# Tuning a nanobody against a Prasinovirus GxxExxY protein

The target is a GxxExxY protein from an unclassified Prasinovirus, possibly just one domain of it, and the binder is a 125-residue nanobody. The structures here are all models, so every effect on binding is a prediction rather than a measurement.

Target sequence: MADLVRDVTQAVWTALGPGYSESVYHNAMEVALRKRGVPYETERIIPVTYDGHNVGNVRADIIIDNKIVIEIKSVSRMTEQFRIQIQKYMELTGCKEGYLVNFPTTDSVVHVEYIN

Starting nanobody: DVQLVESGGGSVQAGGSLRLSCAASGKTSSLALMGWFRQAPGKEREGVAAGTTNYDIKYYADSVKGRFTVSLDNAENTVYLQMNSLKPEDTALYYCAAATESATRRRIFKVFDYWGQGTQVTVSS

Co-folded model of the target and the binder:
Amino acid sequence: MADLVRDVTQAVWTALGPGYSESVYHNAMEVALRKRGVPYETERIIPVTYDGHNVGNVRADIIIDNKIVIEIKSVSRMTEQFRIQIQKYMELTGCKEGYLVNFPTTDSVVHVEYIN
Amino acid sequence: DVQLVESGGGSVQAGGSLRLSCAASGKTSSLALMGWFRQAPGKEREGVAAGTTNYDIKYYADSVKGRFTVSLDNAENTVYLQMNSLKPEDTALYYCAAATESATRRRIFKVFDYWGQGTQVTVSS
């Protein structure tokens, strides 16, 4: 799975480079997954409950096989808040693997970070 | 183009096992997904299982999860379906299928363009 996410992320970055919105990279990653025969969910709405009541929703960018959550960012600086976010999404979905992906805002190296 | 040939069908008593094989030939390098469908008499054809050719990701219909296992041998361009704990309800004509792309998970069984001719599986009580 790590090889899949790294391959998809690098293929998108190699083709597009910097300068696009996060949604462009998200959509390109979906194309790259389809071309590799990988079924996926996108933009899954996950309810957050407190004492039996829905108190809000979160949205996971990409989920594969109910095992893997991928969160896509396009920022100049990664923060600990992003890691907390994906860990929370893993808890809420039951996915045991997380990949935090960043497409940099300048011509730099893409970031793929494994979270378990 | 792509040709798919199934084998391994037959008759078995409930609780038994069978293993189906499907060999792909032709322009197989374009295939990204291979899988299995089935059609019982008088019913619609339904997806059973699918697997990616390069990433070992597998998908199963709820009715067969835990009992059936799909596997792929990329060197042989062959997909297998191991069917355990068979039930009379599993009686059907089983088709091998292949696709050049996937889709979202909900549409996974709707992307298949290449089909075999089918192999019969009969499960007696």

Residues are numbered sequentially along each chain, with no antibody numbering scheme.

The nanobody sits where a target helix, ending in R34, K35 and R36, runs into a loop from G37 to Y40. From CDR2, T52 rests on the target's V38, Y55 lies against L4, R36 and V38, and I57 meets M1, V38 and D65. From CDR3, E101 forms a salt bridge with the target's K35, S102 hydrogen bonds to the backbone at R34 and V38, T104 touches Y40, R105 reaches E41, and I108 leans on P39.

Each mutant is built on the current lead, meaning the best design so far, and compared with it.

## 1. R105T

The R105T change is predicted to help binding. In CDR3, R105 makes a salt bridge with the target's E41 and a hydrogen bond with N66, but it also brings its positive charge close to the target's R44. Threonine gives up all of that, keeps the backbone hydrogen bond to Y40, and settles against P39, Y40 and E41. Elsewhere, binder T52 eases off V38 and Y55 loses a hydrogen bond to R36.

A closer fit and less repulsion may outweigh the lost bonds. This mutant becomes the current lead.

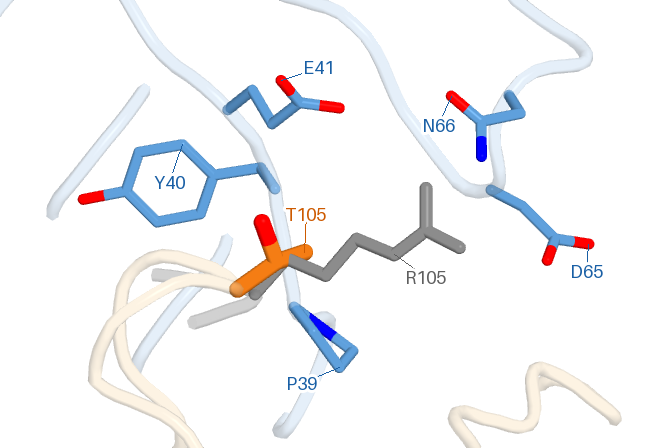
R105T beside the target's P39, Y40, E41, D65 and N66, with the old side chain in gray, the new one in orange and target residues in blue. In every panel, a dashed line is a polar contact in that particular model; a bond that most other predictions lack is treated as absent in the text.

## 2. L33I

L33I makes a better binder in the model. The nanobody's L33, in CDR1, only grazes the target's G37, while isoleucine brushes both G37 and P39. Moving the branch nearer the backbone may suit the space beside this loop, though such faint contacts are a thin explanation. The change joins R105T in the current lead.

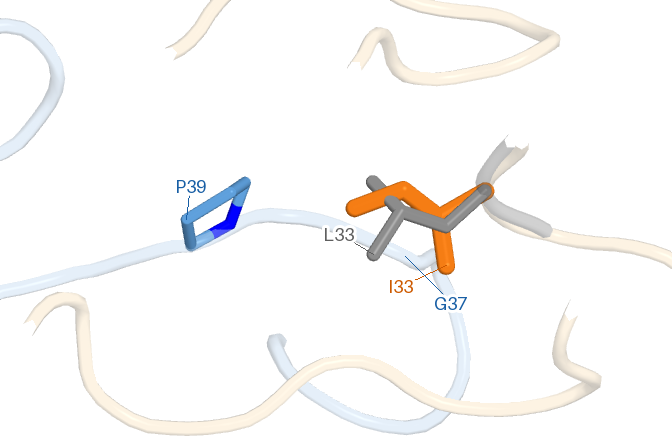
The binder's L33I change near target G37 and P39.

## 3. T52R and S102R

Judged against the current lead, the mutant carrying T52R and S102R has a far looser predicted hold. The model cannot place it with confidence. Binder T52 skims the target's G37, V38 and P39, while S102 tucks against G37 and V38. Two long, positive side chains could crowd this surface and repel the target's basic R34, K35 and R36, but their effects cannot be separated.

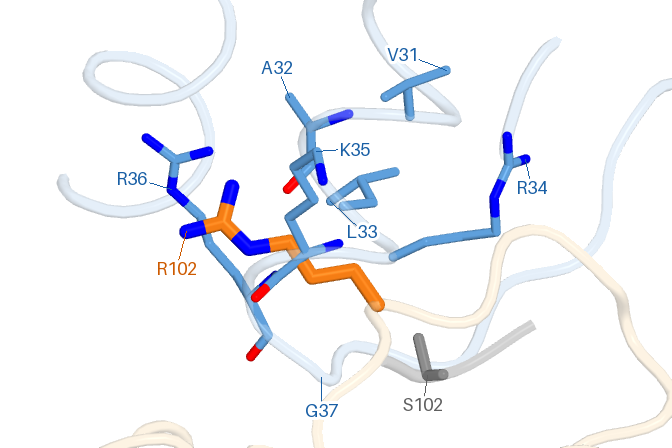
S102R, with the mutant laid onto the earlier pose, beside target residues V31 through G37.

## 4. E101D

The E101D change is expected to hurt binding badly. The binder's E101 lies along the target's R34 and K35 and pairs with the charge of K35. Aspartate keeps the negative charge on a side chain one carbon shorter, yet no reliable complex emerges. This suggests that reach matters here as well as charge.

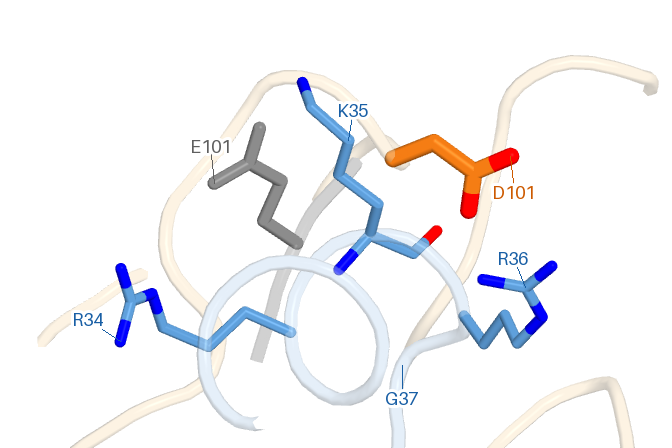
E101D, overlaid on the earlier pose, near the target's R34, K35, R36 and G37.

## 5. Y55F and S102E

Y55F with S102E gives a much worse predicted binder, with no dependable docking position. Phenylalanine keeps the ring that lies against the target's L4, R36 and V38 but drops its hydroxyl. Glutamate puts a larger, charged group where serine bonds to the target backbone. Either change, or both, could be responsible.

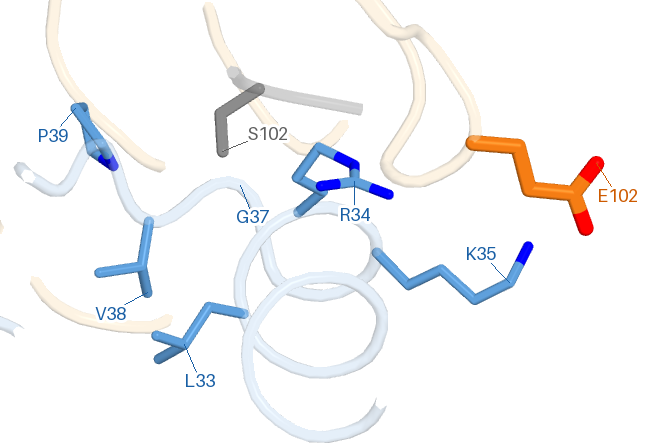
S102E, overlaid on the earlier pose, among the target's L33, R34, K35, G37, V38 and P39.

## 6. I33V

With I33V, the modeled grip is looser than the current lead's. Valine sits more closely against the target's G37 but no longer brushes P39. Binder T52 and S102 pick up contact with P39, while I57 loses V38. Valine branches just as isoleucine does, so branching alone seems insufficient, and the extra carbon may help position the neighboring loops.

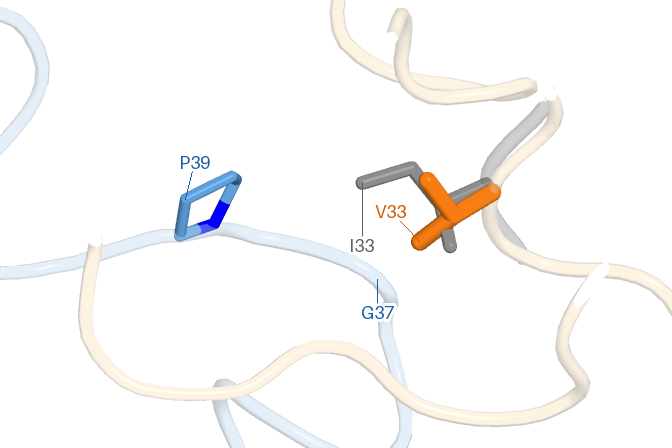
The binder's I33V change beside target G37 and P39.

## 7. Y55G

The Y55G change sharply weakens predicted binding and leaves the nanobody's placement uncertain. Tyrosine spans the target's L4, R36 and V38, and glycine has no side chain to cover them. The lost surface is a likely cause, perhaps along with a floppier CDR2.

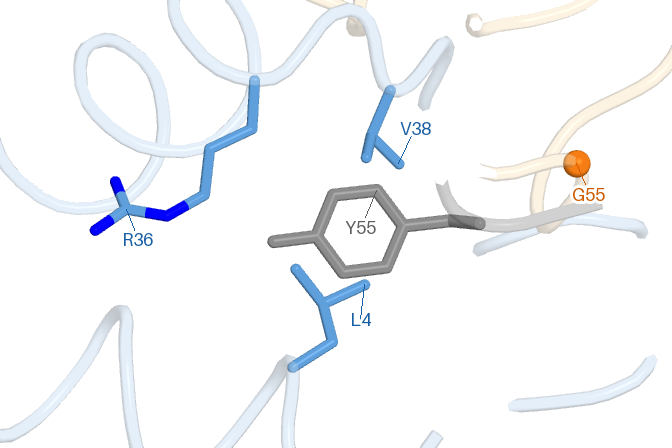
Y55G, overlaid on the earlier pose, facing the target's L4, R36 and V38.

## 8. I57L

I57L comes out as a worse binder in the prediction. Leucine meets the same target residues as isoleucine: M1, V38 and D65. The differences appear elsewhere, as binder Y59 and S102 gain contact with P39, and T105 loses its snug fit on P39 and Y40 despite gaining a hydrogen bond to the Y40 backbone. The local contacts do not explain the drop, though a shift in how the nanobody sits might.

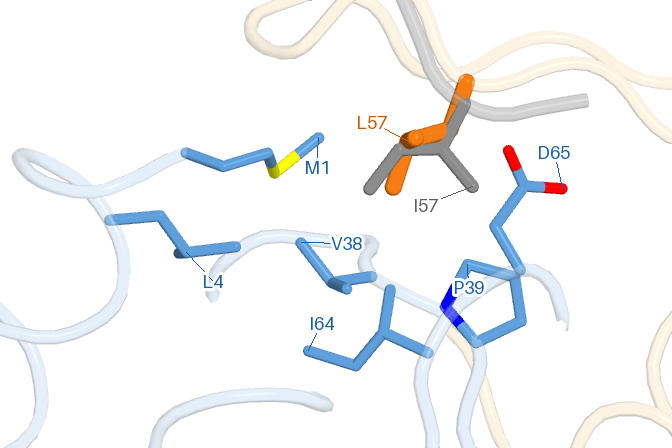
I57L among the target's M1, L4, V38, P39, I64 and D65.

## 9. E101F

Against the current lead, the E101F mutant's computed hold is far looser. Phenylalanine still lies against the target's R34 and K35, but it cannot form the salt bridge. Together with E101D, this suggests that the position needs both a negative charge and the length to deliver it.

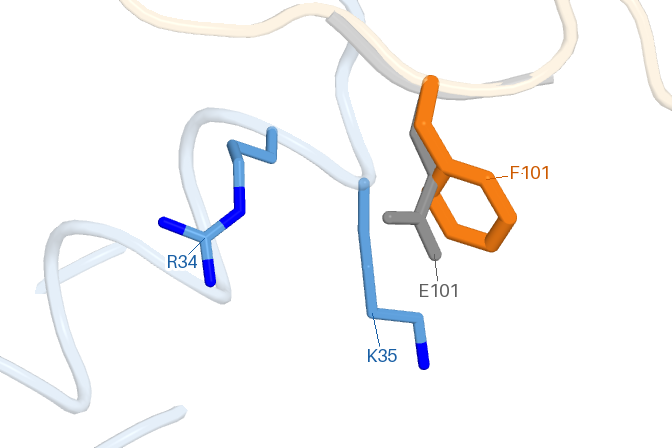
E101F next to the target's R34 and K35.

## 10. I33P and A103I

Combining I33P and A103I is predicted to hurt binding severely, and the model finds no convincing arrangement. Both original residues make only glancing contact: binder I33 with the target's G37 and P39, and A103 with R34, V38, P39 and Y40. Proline may distort CDR1 and isoleucine may crowd CDR3, but this mutant cannot tell us which matters.

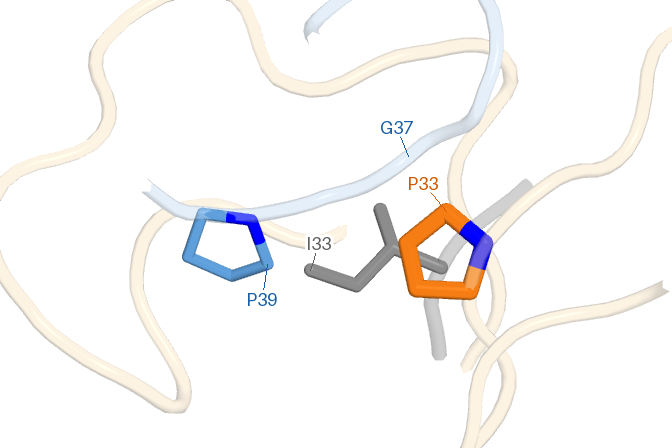
The binder's I33P change near target G37 and P39.

## 11. S102V

S102V makes a much worse binder by prediction. Valine touches the target's R34, G37, V38 and P39, a wider patch than serine covers, but the hydrogen bonds to the R34 and V38 backbone disappear. Binder Y55, I57 and E101 also lose contact with R36, V38 and R34, respectively. Extra nonpolar contact appears to be a poor trade for a small side chain that hydrogen bonds to the loop.

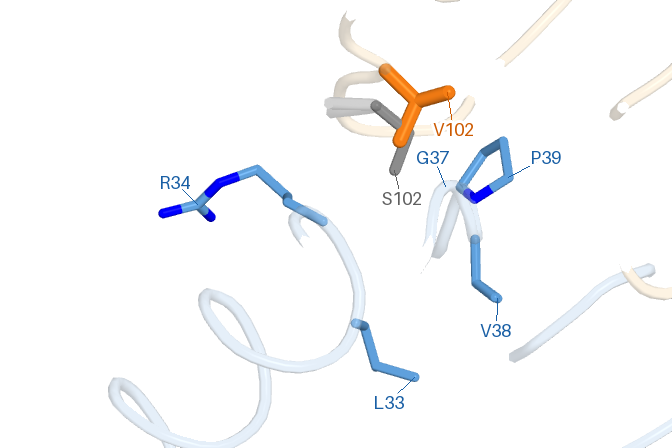
S102V against the target's L33, R34, G37, V38 and P39.

## 12. Y55E

The Y55E mutant is expected to hold the target far more loosely than the current lead does, and its position is unresolved. Glutamate could in principle pair with the target's R36, but it is a poor partner for the nonpolar L4 and V38. As with glycine, losing the broad aromatic ring is a plausible cause.

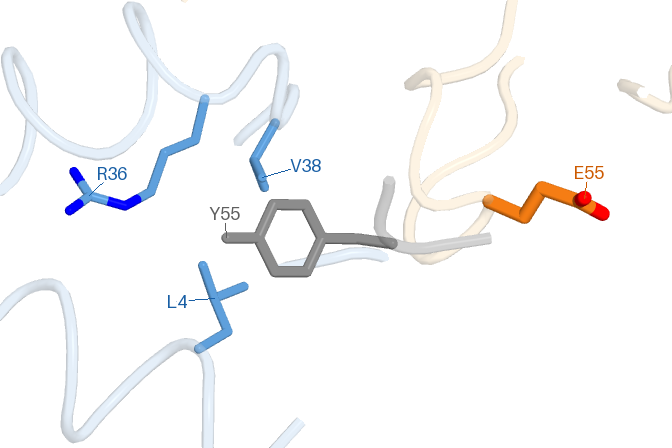
Y55E, overlaid on the earlier pose, facing the target's L4, R36 and V38.

## 13. A103V

The A103V change does heavy damage to modeled binding. Like alanine, valine only skims the target's R34, V38, P39 and Y40. Around it, binder T52, Y59 and S102 gain contact with P39, while Y55 loses R36, I57 loses V38 and T105 loses P39. The added bulk may nudge the whole interface out of place, which would also fit the earlier mutant containing A103I.

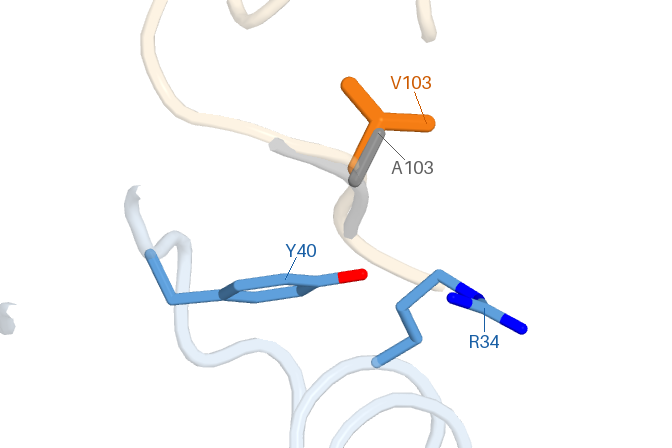
A103V near the target's R34 and Y40.

## 14. S102T and I108L

S102T with I108L yields a worse predicted binder. Threonine preserves serine's hydrogen bonds to the target's R34 and V38 and adds contact with P39, while leucine rests on P39 as isoleucine does. Even so, binder Y55 slips off R36, I57 off V38 and E101 off R34. The same losses appear with S102V, hinting that a branch at 102 is awkward, but I108L may contribute too.

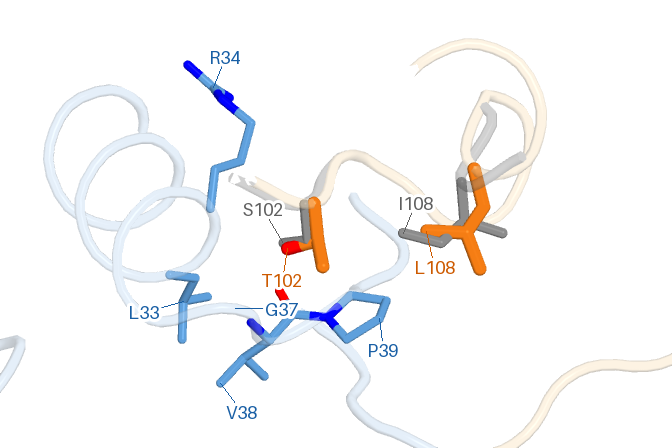
The S102T and I108L mutant, with the target's L33, R34, G37, V38 and P39.

## 15. I33M

Compared with the current lead, I33M has a looser computed grip. Methionine presses on the target's P39 but leaves G37. As with valine at this position, binder T52 and S102 gain P39 while I57 loses V38. Isoleucine's advantage seems to lie in its particular shape, since closer contact with either target residue brings no benefit.

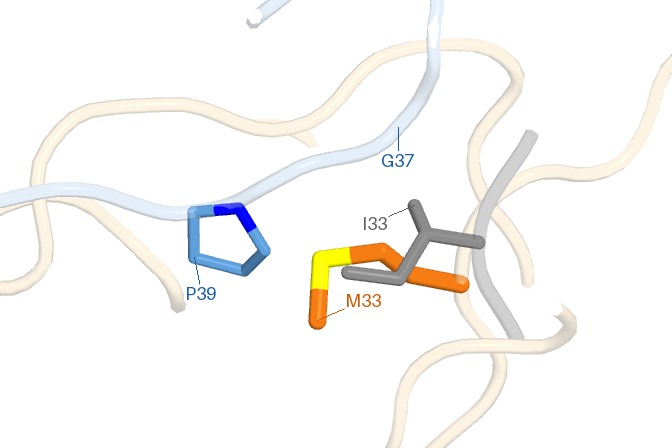
The binder's I33M change beside target G37 and P39.

## 16. S102Y

The S102Y change is predicted to hurt binding greatly, and no trustworthy complex forms in the model. Tyrosine has a hydroxyl, but carries it at the far end of a large ring. It probably cannot fit against the target's G37 and V38 or reproduce serine's short reach to the backbone.

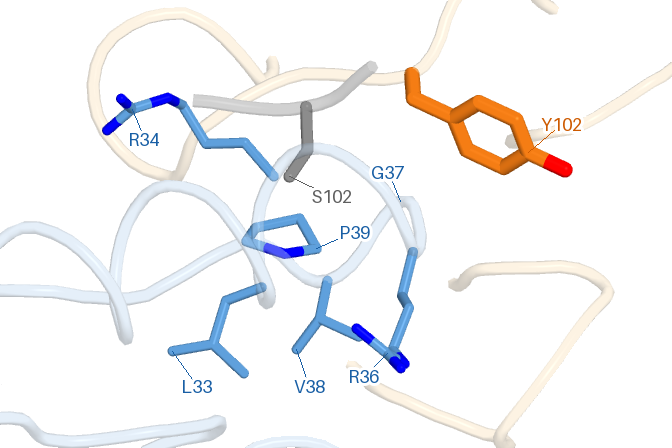
S102Y, overlaid on the earlier pose, among the target's L33, R34, R36, G37, V38 and P39.

## 17. I57Y

I57Y is a worse binder in the model. Tyrosine keeps contact with the target's M1, V38 and D65 and extends to L4 and I64. Meanwhile, binder T105 gains a hydrogen bond to the Y40 backbone but loses its close fit on P39 and Y40, just as with I57L. A gain in CDR2 contact may come at the expense of how CDR3 sits.

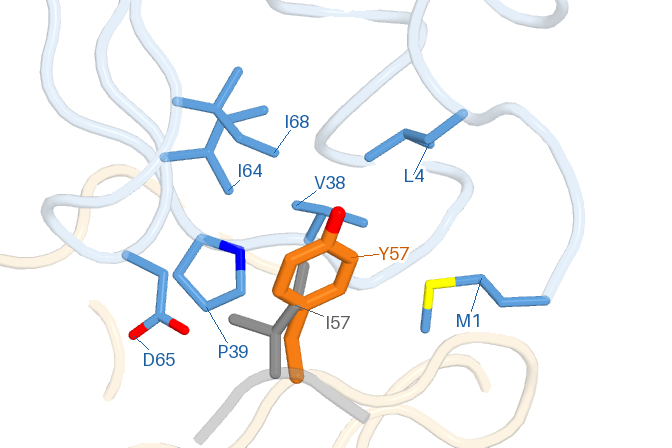
I57Y among the target's M1, L4, V38, P39, I64, D65 and I68.

## 18. T52S and K58T

With T52S and K58T together, the predicted hold is firmer than the current lead's. Where T52 only skims the target loop, serine nestles against G37 and hydrogen bonds to the backbone of R36. Binder N54 now bonds to that backbone too, I57 reaches I64 and Y59 meets P39, although Y55 lets go of V38. Position 58 stays in faint contact with the target's D65.

Dropping a methyl group at 52 may let CDR2 sit closer, but neither change is tested alone. Both are carried forward.

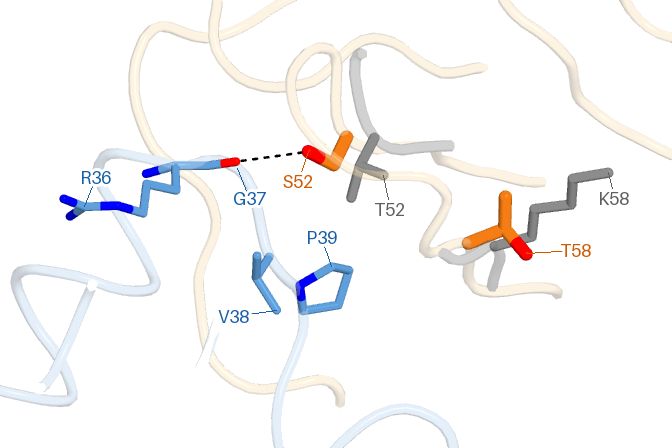
The T52S and K58T mutant, with the target's R36, G37, V38 and P39.

## The final design

The best design overall carries L33I, T52S, K58T and R105T. It is predicted to bind far better than the starting nanobody, and its interface is modeled with confidence.

Final nanobody: DVQLVESGGGSVQAGGSLRLSCAASGKTSSLAIMGWFRQAPGKEREGVAAGSTNYDITYYADSVKGRFTVSLDNAENTVYLQMNSLKPEDTALYYCAAATESATTRRIFKVFDYWGQGTQVTVSS

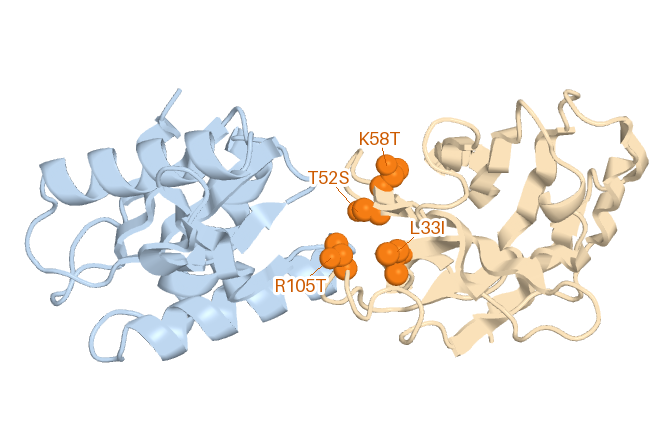
The final complex, with the target in pale blue, the binder in pale orange and the side chains that differ from the start as orange spheres.

## What this target wants

The predictions favor small polar side chains that reach the exposed backbone where the target's helix becomes a loop. Binder S102 hydrogen bonds to R34 and V38, and S52 and N54 to R36. Next door, alanine is preferred at 103. Farther along, threonine at 105 lies against P39, Y40 and E41, with T104 on Y40 and both Y59 and I108 on P39.

The basic end of the helix calls for glutamate at binder position 101, which in the final model pairs with both R34 and K35. The neighboring, largely nonpolar patch suits tyrosine at 55, covering the target's L4 and R36 and hydrogen bonding to D7, and isoleucine at 57, meeting M1, V38 and I64. Isoleucine is also the preferred residue at binder position 33, despite its light contact.

The models argue against added bulk at 102 or 103, a shorter or uncharged side chain at 101, losing the ring at 55, and arginine at 105 near the target's R44. They tend to favor a close fit with backbone hydrogen bonds over simply touching more of the target.